Nanobody design against N-(5'-phosphoribosyl)anthranilate isomerase

The surface this nanobody covers on N-(5'-phosphoribosyl)anthranilate isomerase, a tryptophan biosynthesis enzyme from Bacilli, is a pocket with strands at its floor and loops around its rim. All structures and effects on binding described here are computed, so they are plausible estimates rather than measurements.

Target sequence: MVQVKICGLKHETAVRAAVDVGADFLGFVFAHSKRQVSVEQAKQLAQNVPSHVKKVGVFVNEELSSIQHAITEAGLDYVQLHGDESPAFCQQIGVPVIKAFQVISTEDVEQIGAYDCAYYLLDSPAGKYRGGNGETFDWTLTKQYDFLNKRVILAGGLRQDNVQEAIDEVQPTAVDVSSGVETDGEKDVEKIQAFINTVKKGE

Starting nanobody, numbered sequentially rather than by an antibody scheme: QLQLVESGGGLVQAGGSMRLSCAASGSRSVLGRGWHRQAPGKQRELVAAILGGITIYDDSVKGRFTISRDNTKNTVYLQMNSLKVEDTAVYYCARLFSLSDLLFAYWGQGTQVTVSS

In silico complex, binder last:
Amino acid sequence: MVQVKICGLKHETAVRAAVDVGADFLGFVFAHSKRQVSVEQAKQLAQNVPSHVKKVGVFVNEELSSIQHAITEAGLDYVQLHGDESPAFCQQIGVPVIKAFQVISTEDVEQIGAYDCAYYLLDSPAGKYRGGNGETFDWTLTKQYDFLNKRVILAGGLRQDNVQEAIDEVQPTAVDVSSGVETDGEKDVEKIQAFINTVKKGE
Amino acid sequence: QLQLVESGGGLVQAGGSMRLSCAASGSRSVLGRGWHRQAPGKQRELVAAILGGITIYDDSVKGRFTISRDNTKNTVYLQMNSLKVEDTAVYYCARLFSLSDLLFAYWGQGTQVTVSS
């Protein structure tokens, strides 16, 4: 029952592939990124998405009015705030909020308690605490904290070949993937399908 | 509030080397940073980024540029070797919030790098 978010979508073929295989969330990046879309692009990508698949706009330290404009024009169901946005700012958004946190240490997890959001996305740089691989989040850091009554999205370095281990260790509400389903910086339909199938088949 | 200040740009001949610095000021350590560049008439493009010991590079600079971090100075460096005329651009530092989605904010004002033939 773990849900799947595919983030950084820029092209209709990838959106369709994700929807058809059973993605629960589609992420559109409005923040500065190689994966950035305009409000008009997101509107076009979102127009044929069925209502059970939730549309998420990703922002970093953006102005409230710009976020609200994007919500209206692209029909966003959630706003993901991935920067230094305050608890008070999260309450001003007007749709359910996903607040993202960079998790390197136990101190990073303690700040989460100040927020009252729909989801808490834990984004960790791969490999900082592991030494050898350099590409995987140390999921044991998240197990030290009781997330009772909080819906957790696990992100950061997830791929088909590591996502089941991450799910087993963390027991998240959802998993998020972006670069782990790309080839040469572009979303790869076969990798999207394989990722979603791995998560959904893990029963 | 976080502020990022680039320094170290200037004029250099093709084949030469230059090191850019991105100093962060603020109340806390900045986990990730990256460099973008913008040549005249072109879009800003990612050059290199570092987060948690992981580095990424654009293919056009791989093997010539090295990004590194000095935690004691809260400073990120871009060592640029074997410079080419096409490396001429304004180089911007920004804070990296997600390596997977390549999310950047808190842009510096930029430092000009000019590579002469």

The binder's CDR3 makes most of the starting interface. Its F97 lies against target V60, H82, G83 and D84, while its S100 and D101 reach target S179 and S178. Binder L31 in CDR1 meets target I104, and binder L51 and I54 in CDR2 rest on target P125 and A126.

The first mutant, G52R with I54D and R95N, is a poorer predicted binder than the start. Binder R52 gains packing against target I104, but D54 gives up the isoleucine's contact with target A126, and N95 loses the salt bridge to target D84. CDR3 backbone hydrogen bonds to target S33 also disappear. The lost charge pair is a plausible cost, though it is not tested alone.

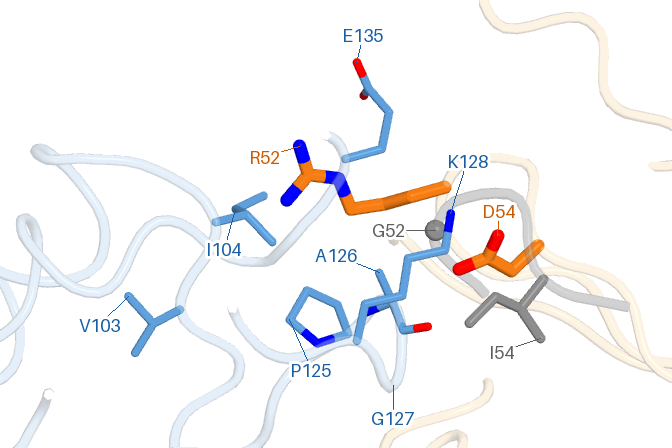
G52R and I54D near target I104, P125 and A126, with old side chains gray, new ones orange and target residues blue. Dashes in these pictures mark polar contacts in a single prediction; the description keeps to bonds found in a majority of the models.

With S100L and Y106N, computed binding goes down. Binder L100 packs against target A126 and G156 but cannot make the serine's hydrogen bonds to target S179. Binder N106 still bonds to target N61 and no longer reaches D84. The lost polar contacts probably outweigh the new packing.

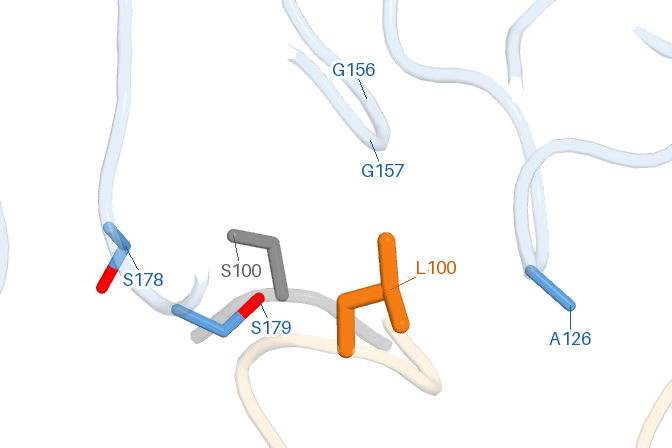
S100L among target A126, G156, S178 and S179.

I54S, D101Q and L102Y together leave computed binding about level, and the start remains the running best. Binder Q101 replaces a like-charge approach to target D176 with a hydrogen bond, and Y102 adds packing on target R35. However, binder S54 only grazes its loop, and the backbone bonds to target R35 go. These gains and losses may cancel.

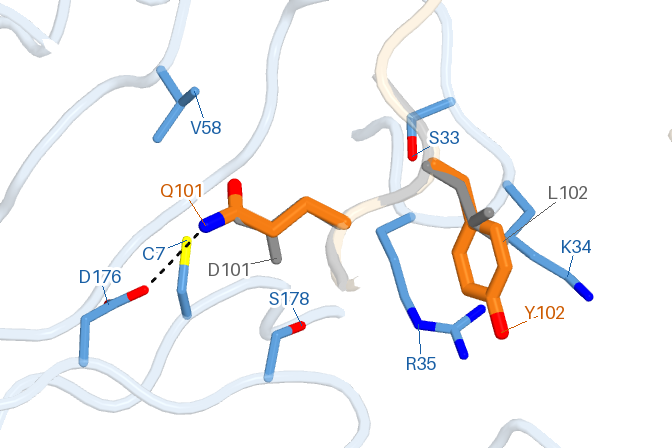
D101Q and L102Y beside target C7, K34, R35 and D176.

The mutant carrying F97Y and S100D outperforms the start in silico and becomes the running best. Binder Y97 keeps the ring's packing and adds hydrogen bonds to target N61 and D84, although binder Y106 loses its own bond to that aspartate. Binder D100 retains the bonds to target S179 and adds one to the S178 backbone. Backbone amides are good partners for a carboxylate, so either edit could be supplying a better polar fit.

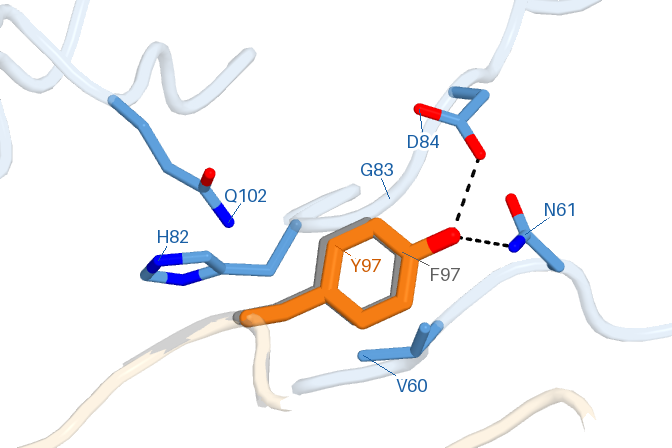
F97Y against target V60, N61, H82, G83 and D84.

Adding I54S, L96I, L102G and F104A is predicted to stabilize the complex, and all four are carried forward. Binder S54 rests on target P125 instead of A126, I96 has no lasting contact, and G102 loses the leucine's hold on target S33 and K34. Binder A104 keeps the backbone hydrogen bond with target H32, which needs no aromatic ring. The contacts do not explain the gain, though glycine may let CDR3 turn with less strain.

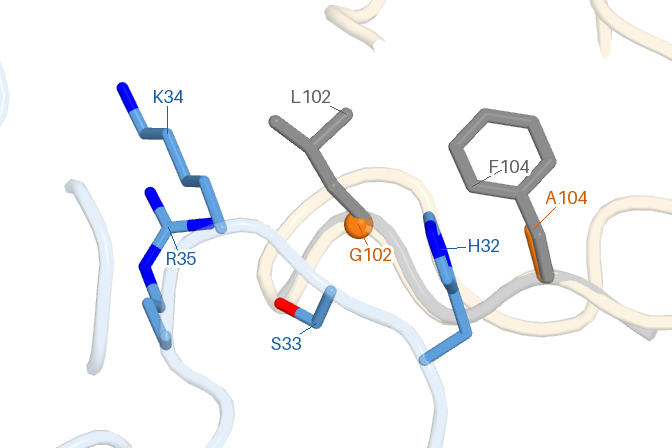
L102G and F104A along target H32, S33, K34 and R35.

S54V, Y97R, D100Q and D101Y give a mutant that is inferior by the score. Binder R97 forms a salt bridge with target D84 but gives up most of the ring's packing. Binder Q100 loses target S179, and V54 leaves target P125. The bulky binder Y101 bonds to target K5, Q80 and D176, while A104 and W107 lose contact with target H32. Filling the pocket floor this way may unseat the loop at the rim.

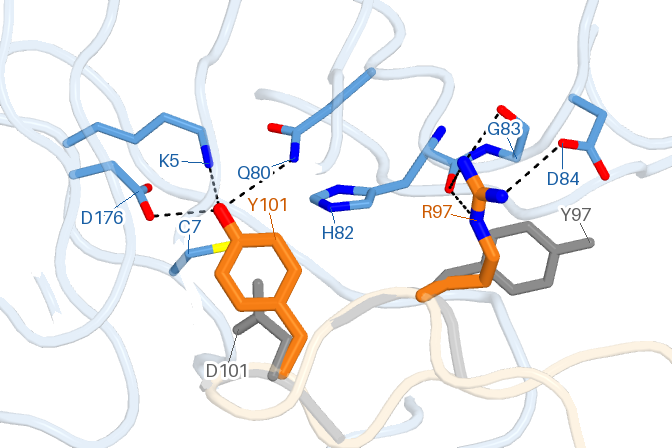
D101Y and Y97R with target K5, Q80, H82, D84 and D176.

The combination of L31P, S54V, A104P and A105G underperforms the running best in silico. Proline has no amide hydrogen, and binder P104 merely leans on target H32 where alanine makes a backbone bond. Binder P31 largely withdraws from target I104, and G105 loses a faint contact with target V60. Extra packing of binder V54 on target K128 apparently does not compensate.

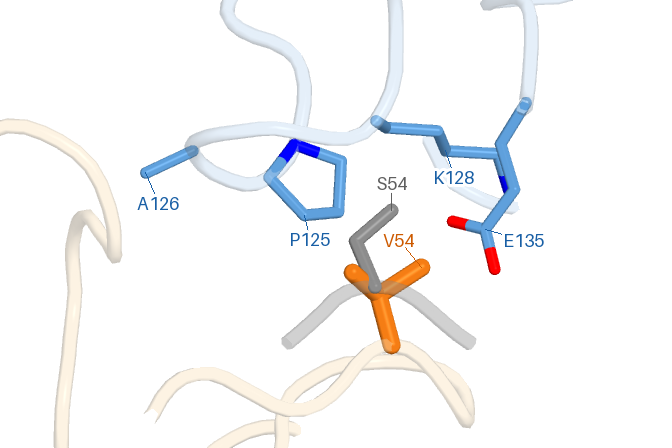
S54V near target P125, A126 and K128.

Computed binding also goes down with S54V, D100T and D101T. Binder V54 keeps the contact with target P125, so the threonines are the likelier cause. Both bond through their backbones to target R35, but neither reproduces the aspartates' hydrogen bonds to the target's S178 and S179 loop.

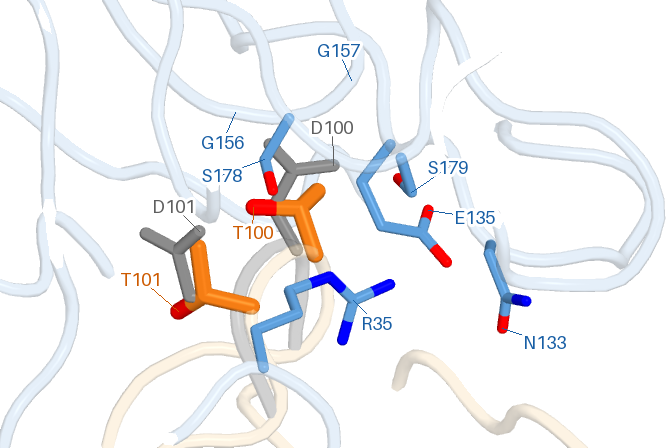
D100T and D101T near target R35, G156, S178 and S179.

G52L, S54I, A104L and Y106K make a far poorer predicted binder. Hydrophobic contact grows: binder L52 meets target I104 and P125, I54 reaches target Y129, and L104 lies against target H32. Binder K106, however, loses the tyrosine's hydrogen bond to target N61. That seems too little to explain so large a drop, and the binder may also need glycine's small size or flexibility at 52.

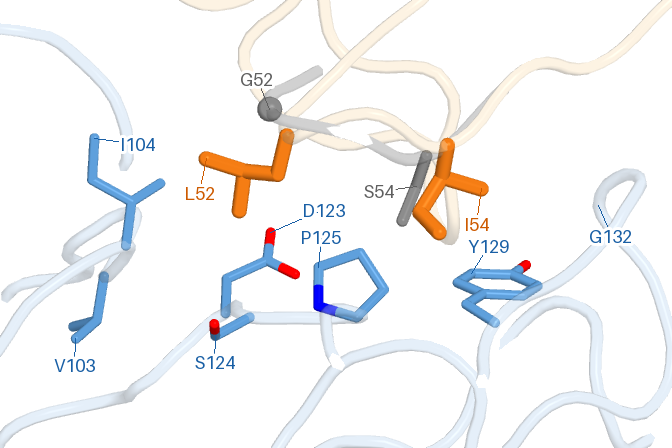
S54I and G52L beside target I104, P125 and Y129.

Pairing G52R with L99I is predicted to destabilize the complex greatly. Binder R52 gains a hydrogen bond to the backbone of target V103, while I99 loses the leucine's packing on target P125. Isoleucine branches closer to the backbone and may fit this part of CDR3 badly. Replacing binder G52 again accompanies a loss, though, so the two effects cannot be separated.

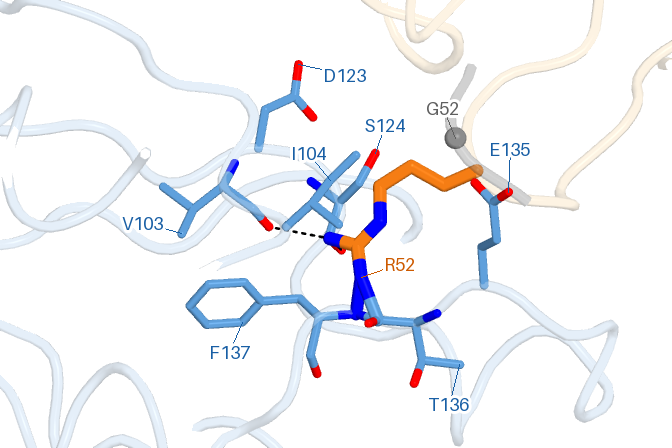
G52R near target V103, I104 and S124.

The mutant with L31I, L51D and L103I is inferior to the running best by the score. Binder I31 loses target I104, D51 barely reaches target P125, and binder S54 slips off that proline too. A carboxylate is probably a poor match for this nonpolar ring. Meanwhile binder I103 keeps target V60 but trades target H82 for V29 and A31.

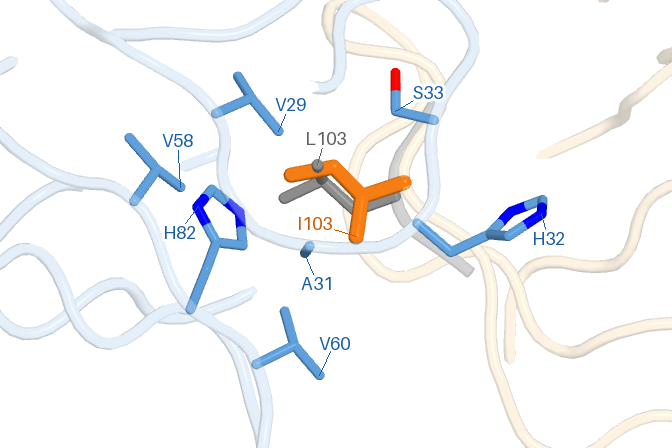
L103I among target V29, A31, V60 and H82.

With Y97H and G102S, the design underperforms in silico. Binder H97 still covers target V60 and G83, but loses the hydrogen bonds to target N61 and D84 and some of the packing. Binder S102, like the glycine, only brushes the target, so the smaller ring at 97 is the more likely cause.

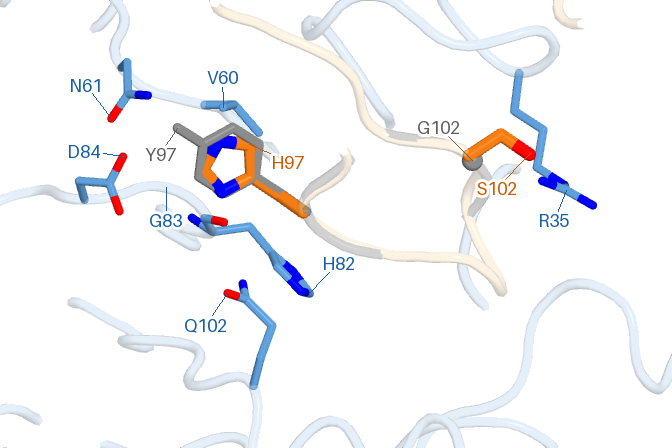
Y97H and G102S with target R35, V60, N61, H82 and D84.

Y97S, L99V and A104G send computed binding sharply down. The model cannot place this mutant reliably, so there are no new contacts to interpret. Removing the binder's ring beside target H82, shortening its leucine at target P125 and loosening its backbone at target H32 may together leave CDR3 without enough support.

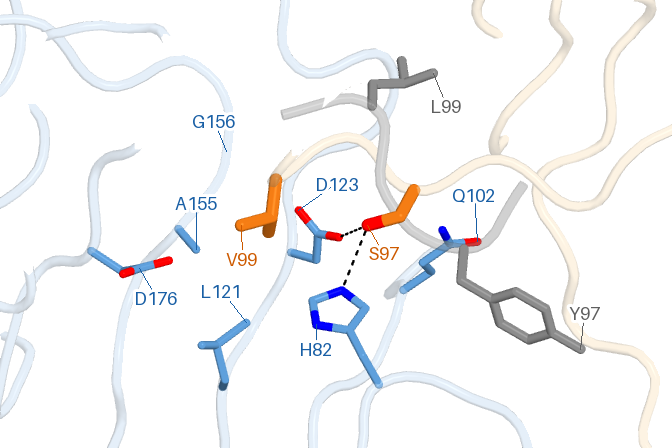
Y97S and L99V with target H82, Q102, L121 and D123.

L51I, D101L and A105K yield a better predicted binder, which becomes the running best. Binder L101 keeps the backbone bonds to target S33 and R35, packs against target C7 and removes a negative charge near target D176, at the cost of a bond to S178. Binder K105 lies along target V60, which alanine hardly reaches, and bonds to the V60 and N61 backbone. Binder I51 moves from target P125 to I104. Reduced repulsion and the lysine's reach are both plausible contributors.

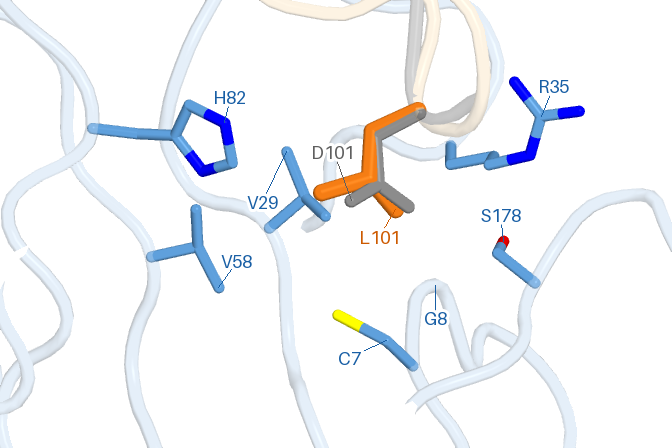
D101L among target C7, V29, R35 and S178.

V30I, L31P, L101E and K105S are predicted to destabilize the complex. Binder E101 gains a salt bridge to target R35 and a bond to S178, but loses target C7 and returns a negative charge to the pocket. Binder S105 is probably too short to hold target V60 and N61, and the bonds from binder A104 to target H32 and from binder Y106 to target N61 vanish as well. Binder P31 picks up target Q102, while I30 stays off the interface.

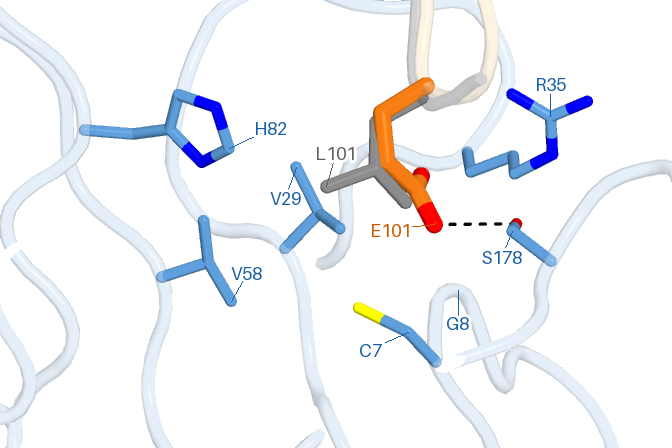
L101E beside target C7, R35 and S178.

The mutant with R95Y and K105H is a poorer predicted binder than the running best. Binder Y95 loses the salt bridge to target D84 and the hydrogen bond to target Q102. Binder H105 touches target V60 and N61 without bonding to their backbone. Binder R28 now pairs with target D84, but this apparently does not make up for the losses.

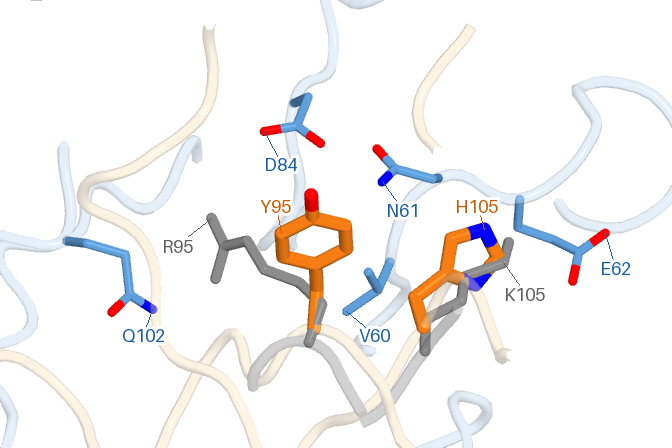
K105H and R95Y near target V60, N61, D84 and Q102.

The best design overall carries L51I, I54S, L96I, F97Y, S100D, D101L, L102G, F104A and A105K. It is far superior to the start by the score, and its interface is predicted with confidence.

Final sequence: QLQLVESGGGLVQAGGSMRLSCAASGSRSVLGRGWHRQAPGKQRELVAAIIGGSTIYDDSVKGRFTISRDNTKNTVYLQMNSLKVEDTAVYYCARIYSLDLGLAKYWGQGTQVTVSS

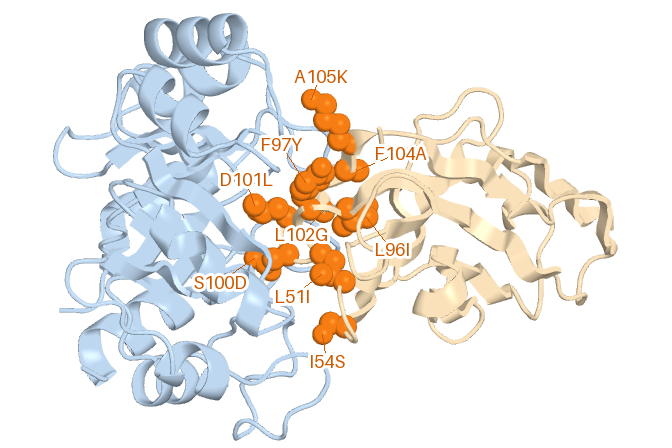
The final complex, with the target pale blue, the binder pale orange and side chains that differ from the start as orange spheres.

The predictions favor a binder whose CDR3 carries the interface, though edits always come in groups and each single preference is an inference. Around target V60, N61 and D84, they favor tyrosine at binder 97 for both packing and hydrogen bonding, long positive side chains at 95 and 105, and tyrosine at 106. Inside the pocket, they favor aspartate at binder 100 for target S178 and S179, despite the nearby D176, and leucines at binder 101 and 103 for target C7, V60 and H82. Binder S98, never varied, bonds to target D123. Small residues suffice at binder 54, 102 and 104, with 104 keeping its backbone bond to target H32.

The predictions argue against enlarging binder G52, putting an acid at 51 or proline at 104, replacing L99 with a beta-branched residue, and giving up the tyrosine at 97 or the arginine at 95. Added packing or a new salt bridge generally fails to raise computed binding when the existing CDR3 hydrogen bonds are lost in exchange.